# Side-chain replacements in a nanobody directed at FlgA

A threonine just past the end of a valine-rich strand marked the site studied here on FlgA, the flagellar basal body P-ring formation protein of the Rhizobium/Agrobacterium group. The binder was a nanobody, numbered sequentially along its chain. All structures and binding effects were computed, not measured.

Target sequence: MRFRRMKSLAMAWFAAAGLSVMFAPAFSAGATGVDGTGMGTAVVPTEVIYPGDIIGSGQLEEVDVTNPNLSGDYARTIRDVTGRVSKRTLLPGRTISISALRQPFAVTRGSNARLVMSMGSMTITAAGTPLDDGAVGDSVRARNLDSGIIVNGTVLENGTIRVVSK

Starting binder: QVQLQESGGGLVQAGGSLRLSCAAAGRTSSIHSMGWFRQAPGKEREFVGTMRWSDGSTYYADSVKGRFIISRDNAKNTVYLQMNSLKPEDTAVYYCAANIYLDPSGRLVRYWGQGTQVTVSS

Folding the sequences together gives this model.
Amino acid sequence: MRFRRMKSLAMAWFAAAGLSVMFAPAFSAGATGVDGTGMGTAVVPTEVIYPGDIIGSGQLEEVDVTNPNLSGDYARTIRDVTGRVSKRTLLPGRTISISALRQPFAVTRGSNARLVMSMGSMTITAAGTPLDDGAVGDSVRARNLDSGIIVNGTVLENGTIRVVSK
Amino acid sequence: QVQLQESGGGLVQAGGSLRLSCAAAGRTSSIHSMGWFRQAPGKEREFVGTMRWSDGSTYYADSVKGRFIISRDNAKNTVYLQMNSLKPEDTAVYYCAANIYLDPSGRLVRYWGQGTQVTVSS
Repeated sequence: MRFRRMKSLAMAWFAAAGLSVMFAPAFSAGATGVDGTGMGTAVVPTEVIYPGDIIGSGQLEEVDVTNPNLSGDYARTIRDVTGRVSKRTLLPGRTISISALRQPFAVTRGSNARLVMSMGSMTITAAGTPLDDGAVGDSVRARNLDSGIIVNGTVLENGTIRVVSK
Repeated sequence: QVQLQESGGGLVQAGGSLRLSCAAAGRTSSIHSMGWFRQAPGKEREFVGTMRWSDGSTYYADSVKGRFIISRDNAKNTVYLQMNSLKPEDTAVYYCAANIYLDPSGRLVRYWGQGTQVTVSS
């Protein structure tokens, strides 16, 4: 909101009706969740975003929606998109479908990963090679490079794979 | 980081003309389009027209096509709306907008002005 709408306070006559009802320069898009159009926001890229790269907030812009029938699973806030990876090329100025996004992979097939297993009060680590791509929380197969045995584990942050002892 | 300031609103009789101006300040190099929306009391804000900054091409809502003309002054980062053959139905608050996206998924706007009242009396 700006002070600029202060043509004259002679419009005080219409202040009750005009200011409270029709004058929506009180819209500020933002954390309050209220935009000036009453139809919410969307997120658009400001540059081309290619599949596979982690999307940064500096590549995104929140914009006001002005048509009441905008439909689909489009992202509404920068938070909905930041830190995710697109499965498709995203063009500047186009809404971003939530279903076009995924979590970044923390491990990739054929890469190096640390396998971590708890055995009672002990933690054992080994070098491993994932056989599947996986984001944090995914179950993947990995080959233990010390033993040659294929194990299943859960991907942790920073690319570690937690294996259950069994 | 872009500020828009409208001017030129007022009262005019039906059949008359009025010209609105909108000056942009701030990070104006990020502007790729400028145009106008309007909002009548109790109605949703509606698209009026836009100009693409790179080539000056224009696009108008059907309700104003042929009566309203968007033009610009590149040296001043200013867009104009010449409104001719005005009708009482054109009465609204007119908002300048910058970075307007008109794609099949929707009409999206990055920057708004504060609005200027246009009243067309019968």

Initially, the binder's CDR3 loop ran along the target's Glu61 to Asn67, while its framework residues Phe37 and Trp112 lay against the target's Thr66. Each step replaced binder residues in the running best, which at first was this starting design.

## 1. Positions 107 and 108

Arg107 to Ser with Leu108 to Asn seemed, in the prediction, to hurt binding greatly. No reliable pose emerged. Arg107 had bonded through its backbone to the target's Thr66 and Asn67, and Leu108 had covered the target's Val63 and Val65. A polar amide probably suited those valines poorly.

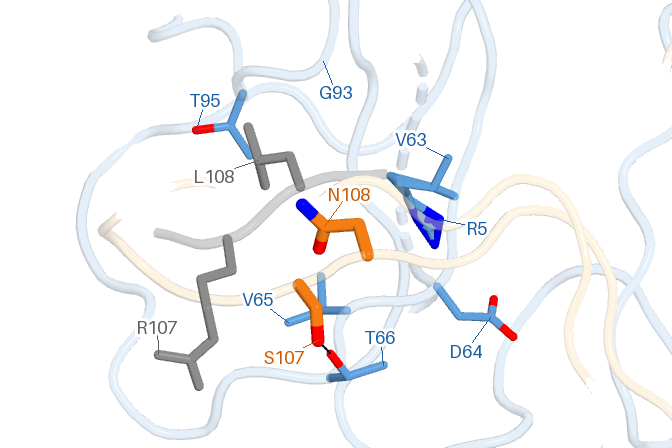
Leu108 to Asn and Arg107 to Ser near the target's Val63, Val65 and Thr66, with old side chains gray, new ones orange and target residues blue. Throughout, dashed lines are the polar contacts of just the one model drawn; some don't hold up in repeat predictions, and the text doesn't count them.

## 2. Positions 101 and 109

With Tyr101 to His and Val109 to Arg, predicted binding was far weaker than for the running best. The complex could not be modelled with confidence. Tyr101 had rested on the target's Val44, Val63 and Gly93 and hydrogen-bonded to its Glu61, a span histidine may be too short to cover. Val109 had paired backbones with the target's Asp64.

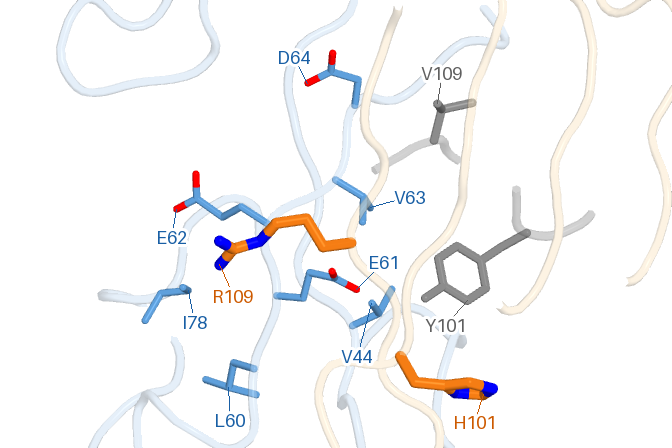
Tyr101 to His and Val109 to Arg, overlaid on the earlier pose near the target's Val44, Glu61 and Asp64.

## 3. Positions 105 and 110

Ser105 to Asn and Arg110 to Tyr were predicted to make the nanobody bind much worse. Its placement became uncertain. Ser105 had only grazed the target, whereas Arg110 had formed a salt bridge with the target's Glu61, which tyrosine cannot do.

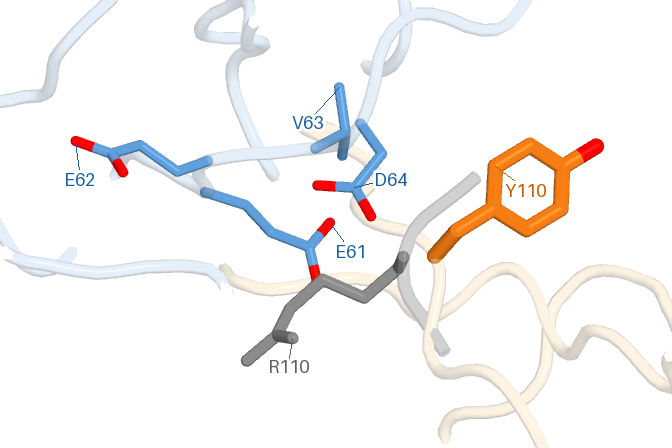
Arg110 to Tyr, overlaid on the earlier pose near the target's Glu61 and Val63.

## 4. Positions 106 and 107

The variant with Gly106 to Val and Arg107 to Tyr showed improved predicted binding and became the running best. Glycine had merely brushed the target's Asn67, but valine nestled against Asn67, Asn69 and Leu70, plausibly filling empty space. Tyr107 kept the backbone bonds to the target's Thr66 and leaned against it, though the bond to Asn67 went.

The pose also shifted. The binder's Asp103 gained hydrogen bonds to the target's Thr95, while Arg110 lost its salt bridge and Val109 its contact with Thr66. Neither replacement could be credited alone.

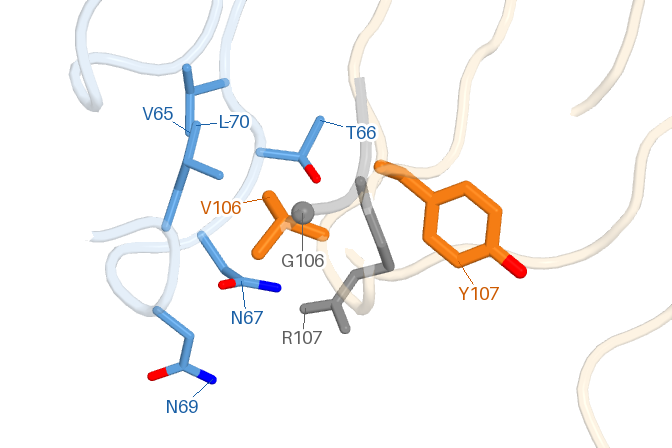
Arg107 to Tyr and Gly106 to Val beside the target's Thr66, Asn67, Asn69 and Leu70.

## 5. Positions 107, 108 and 109

Tyr107 to Asn, Leu108 to Val and Val109 to Tyr appeared very harmful to modelled binding. No dependable complex was found. These residues had lined the target's Val63 to Thr66. Valine at 108, although hydrophobic, may have lacked leucine's reach.

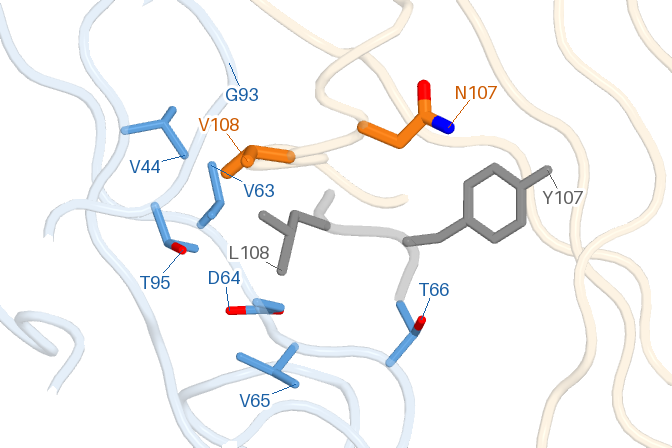
Leu108 to Val and Tyr107 to Asn, overlaid on the earlier pose near the target's Val63, Val65 and Thr66.

## 6. Positions 101, 102 and 109

Against the running best, Tyr101 to Pro, Leu102 to Asn and Val109 to Ile gave far weaker computed binding. The pose was unresolved. Leu102 had been peripheral and isoleucine resembles valine, so suspicion fell on proline, which restricts the backbone and cannot supply tyrosine's bond to the target's Glu61.

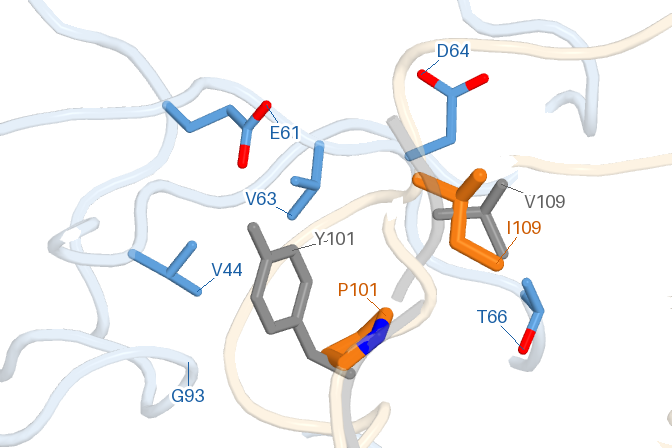
Tyr101 to Pro and Val109 to Ile, overlaid on the earlier pose near the target's Val44, Glu61 and Asp64.

## 7. Positions 99, 103 and 108

Asn99 to Asp, Asp103 to Trp and Leu108 to Tyr were expected to leave the nanobody binding much worse. No convincing arrangement resulted. Asn99 had hydrogen-bonded to the target's Glu61, which could repel aspartate. Tryptophan could not reproduce Asp103's salt bridge with the target's Arg94, and tyrosine may have crowded Leu108's space.

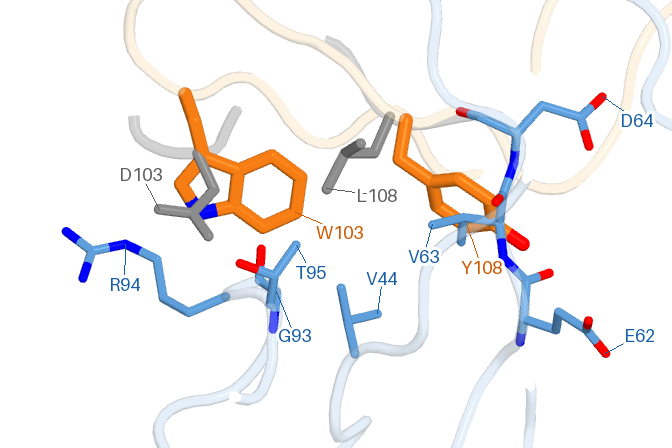
Asp103 to Trp and Leu108 to Tyr, overlaid on the earlier pose near the target's Val63, Arg94 and Thr95.

## 8. Positions 101, 102 and 107

The variant with Tyr101 to Ser, Leu102 to Phe and Tyr107 to Asp showed sharply reduced predicted binding. It could not be placed reliably. Serine retains a hydroxyl, but presumably could neither reach the target's Glu61 nor cover its Val44 and Val63.

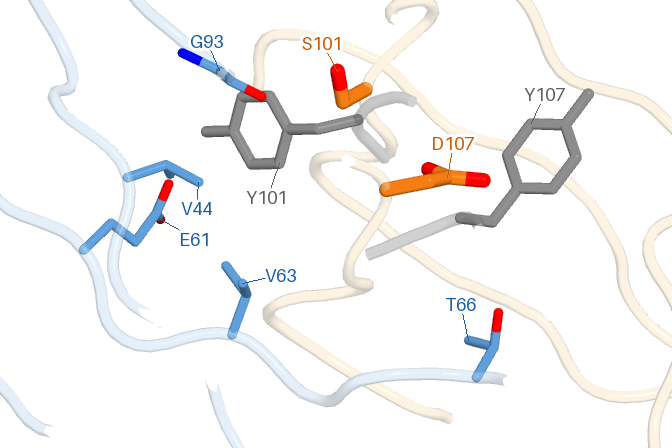
Tyr101 to Ser and Tyr107 to Asp, overlaid on the earlier pose near the target's Val44, Glu61 and Thr66.

## 9. Positions 27, 104 and 105

Arg27 to Leu, Pro104 to Gly and Ser105 to Gly seemed to help computed binding, and all were carried forward. The contacts explained little. Positions 27, in CDR1, and 104 made no lasting target contact before or after, and 105 still only skimmed the target's Asn67. The neighbouring Asp103 gained packing against the target's Thr95, perhaps because the glycines let the loop settle.

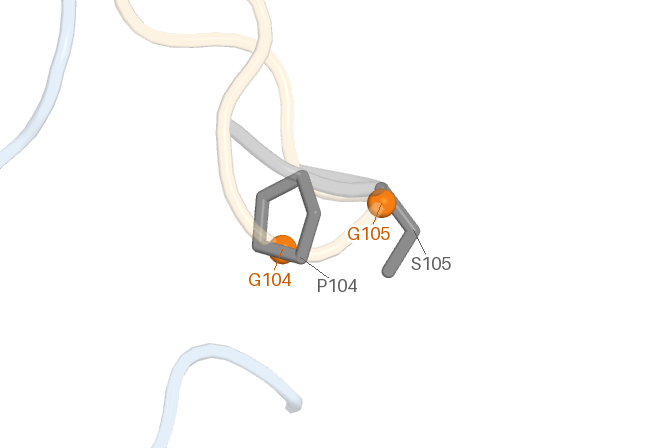
Ser105 to Gly and Pro104 to Gly, with no target residue close enough to draw.

## 10. Positions 99 and 108

With Asn99 to Arg and Leu108 to Trp, predicted binding fell far below the running best. No trustworthy pose remained. Arginine might have complemented the target's Glu61, but both new side chains were much larger and may not have fitted where Asn99 met Glu61 and Leu108 met Val63 and Val65.

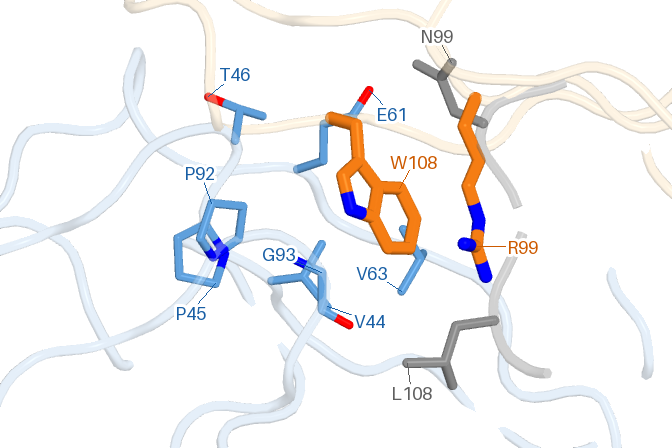
Leu108 to Trp and Asn99 to Arg, overlaid on the earlier pose near the target's Val44, Glu61 and Val63.

## 11. Positions 101, 103 and 107

Tyr101 to Arg, Asp103 to Ser and Tyr107 to Phe made the nanobody bind much worse in the model. Arg101 formed a salt bridge with the target's Glu61 but lost its Val63, and the binder's Asn99 no longer bonded to Glu61. Ser103 kept only a bond to the backbone of the target's Thr95, while Phe107 preserved the backbone bonds to Thr66. The new charge pair apparently did not offset the losses.

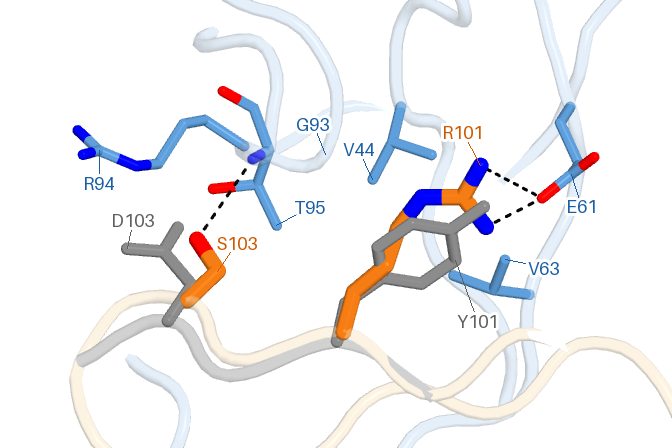
Tyr101 to Arg and Asp103 to Ser near the target's Glu61, Val63 and Thr95, with the old binder laid onto the new pose.

## 12. Positions 103, 107 and 110

The variant with Asp103 to His, Tyr107 to Gln and Arg110 to Ala showed reduced predicted binding. Gln107 added contacts with the target's Thr66 and Asn67, Gly105 gained backbone bonds nearby, and Ala110 still touched the target's Glu61. However, His103 lost every contact with the target's Thr95, and Val106 left Asn67, which may have outweighed the gains.

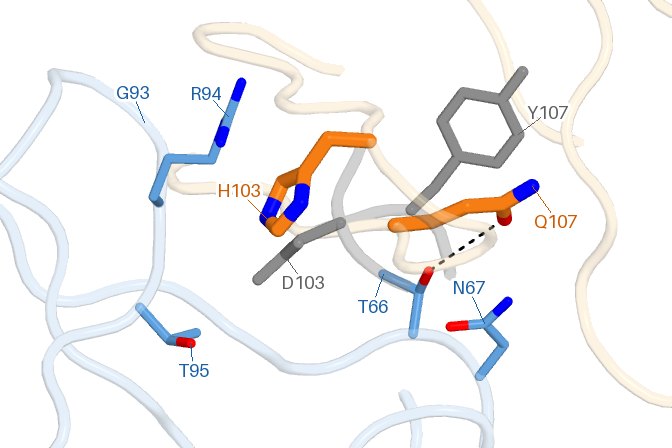
Tyr107 to Gln and Asp103 to His near the target's Thr66, Asn67 and Thr95, with the old binder laid onto the new pose.

## 13. Positions 107, 108 and 109

Tyr107 to Arg, Leu108 to Asn and Val109 to Phe seemed to damage predicted binding severely. The docking was indeterminate. Arginine had been accommodated at 107 originally, so likelier causes were a polar residue over the target's Val63 and Val65, or a bulky ring where Val109 had paired with its Asp64.

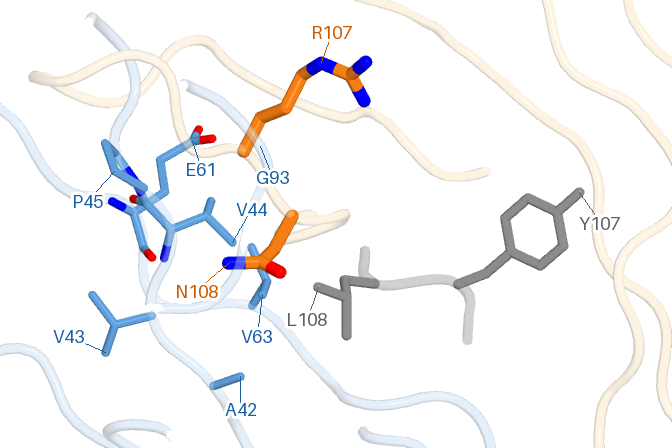
Leu108 to Asn and Tyr107 to Arg, overlaid on the earlier pose near the target's Val44 and Val63.

## 14. Positions 103, 110 and 111

Relative to the running best, Asp103 to Gly, Arg110 to Val and Tyr111 to His were predicted to be far weaker. No credible pose was obtained. Glycine removed the side chain that had engaged the target's Arg94 and Thr95, and a third consecutive glycine may have overloosened the loop. Arg110 had lain against the target's Glu61, which Tyr111 had scarcely reached.

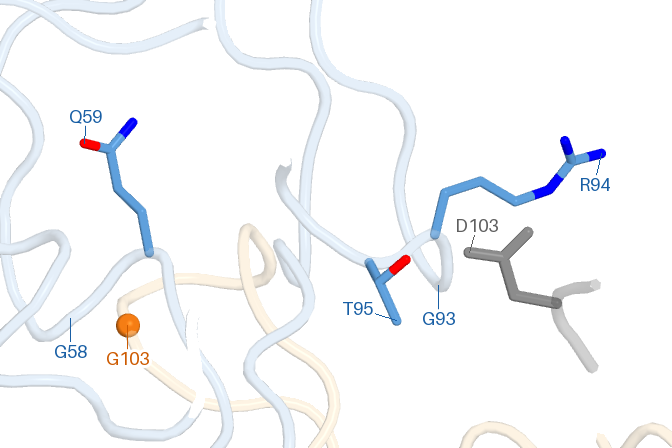
Asp103 to Gly, overlaid on the earlier pose near the target's Arg94 and Thr95.

## 15. Positions 103, 106 and 107

Asp103 to Asn, Val106 to Gly and Tyr107 to Asn made the nanobody bind worse in the prediction. Asn103 abandoned the target's Arg94 and Thr95 for the backbone of Gly93, suggesting that aspartate's charge mattered. Gly106 gave up valine's packing against the target's Asn67, Asn69 and Leu70, while Asn107 retained the backbone bonds to Thr66.

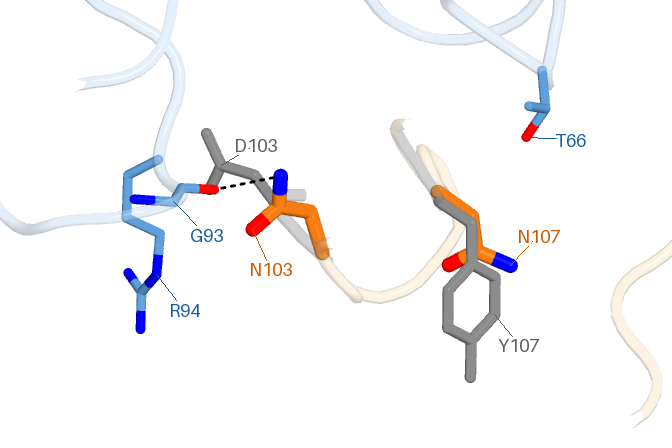
Asp103 to Asn and Tyr107 to Asn near the target's Thr66, Gly93 and Arg94, with the old binder laid onto the new pose.

## 16. Positions 101 and 102

The variant with Tyr101 to Asp and Leu102 to Ile showed greatly reduced computed binding. Of tyrosine's partners, Asp101 kept only the target's Gly93. A short carboxylate probably suited neither the target's valines nor its acidic Glu61, and the binder's Asn99 also lost its bond there. A new backbone bond from Ile102 to the target's Arg94 and a restored Arg110 salt bridge did not compensate.

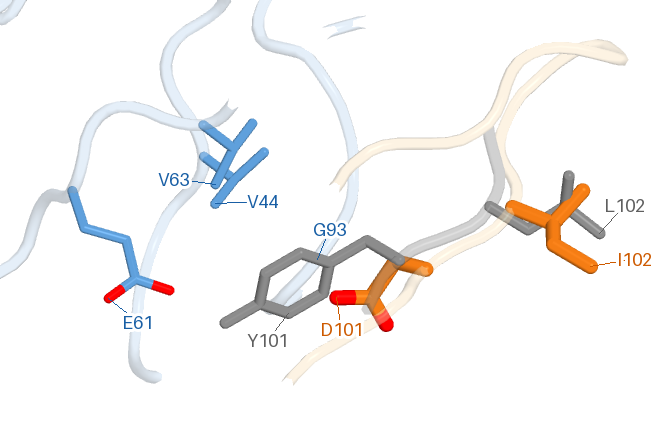
Tyr101 to Asp and Leu102 to Ile near the target's Val44, Glu61, Val63 and Gly93.

## 17. Positions 99, 101 and 103

Asn99 to Ser, Tyr101 to Arg and Asp103 to Glu appeared to hurt modelled binding badly. The binder found no well-defined position. Both residues that had hydrogen-bonded to the target's Glu61 changed at once, and glutamate, though still acidic, may have been too long for Asp103's bonds to the target's Thr95.

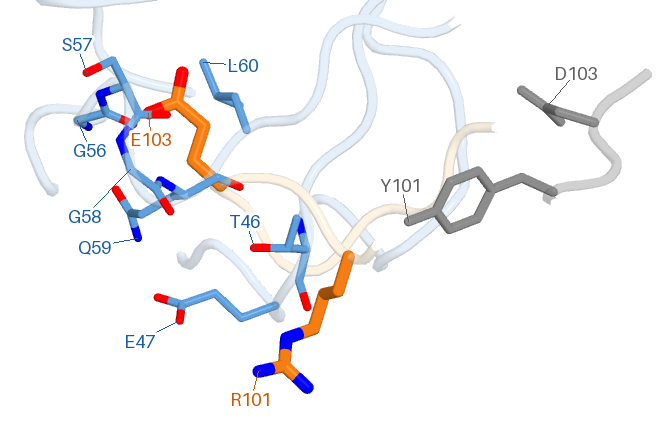
Asp103 to Glu and Tyr101 to Arg, overlaid on the earlier pose near the target's Gly58, Gln59 and Leu60.

## 18. Positions 101, 107 and 108

With Tyr101 to Asn, Tyr107 to Asn and Leu108 to Phe, predicted binding was far weaker than for the running best. The pose could not be established. Asn107 had kept its backbone bonds in step 15, which pointed instead to the two residues that had covered the target's Val63.

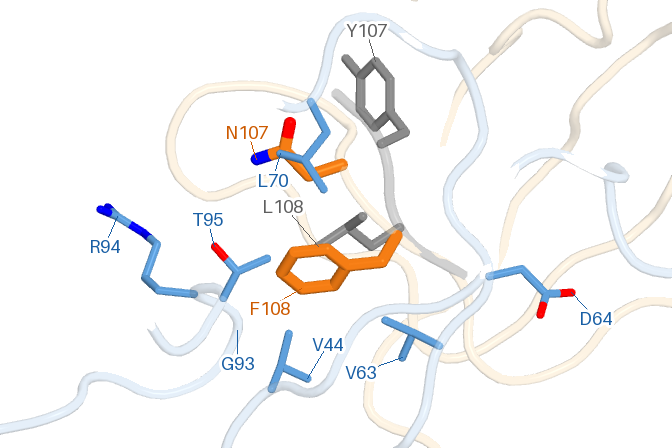
Leu108 to Phe and Tyr107 to Asn, overlaid on the earlier pose near the target's Val63 and Leu70.

## The final design and what the site favors

The best design came from step 9 and carried Arg27 to Leu, Pro104 to Gly, Ser105 to Gly, Gly106 to Val and Arg107 to Tyr. Its interface was modelled confidently, and its predicted binding far exceeded that of the start.

Final binder: QVQLQESGGGLVQAGGSLRLSCAAAGLTSSIHSMGWFRQAPGKEREFVGTMRWSDGSTYYADSVKGRFIISRDNAKNTVYLQMNSLKPEDTAVYYCAANIYLDGGVYLVRYWGQGTQVTVSS

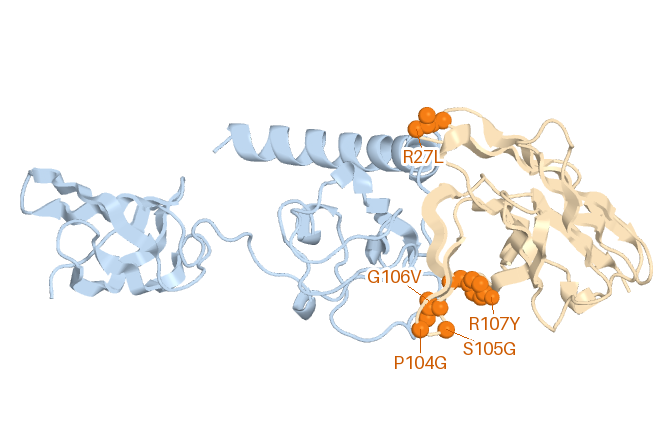
The final complex, with the target pale blue, the binder pale orange and side chains differing from the start as orange spheres.

Because replacements always came in groups, preferences at single positions remained inferences. The predictions favored a CDR3 that paired its backbone with the target's Asp64 and Thr66, through binder positions 109 and 107, supported by framework Phe37 and Trp112. Position 107 kept those bonds with several side chains, whereas every variant that enlarged Val109 fared far worse.

The target's Val44, Val63 and Val65 appeared to want hydrophobic cover of the right size: tyrosine at binder position 101, which also reached Glu61 alongside Asn99, and leucine at 108. At the flanks, the predictions favored aspartate at 103 for the target's Arg94 and Thr95, and valine at 106 for its Asn67 to Leu70 loop, with glycines between them. They argued against short polar or charged residues over the valines, aromatic bulk at 108 or 109, and trading these fitted contacts for a salt bridge to Glu61.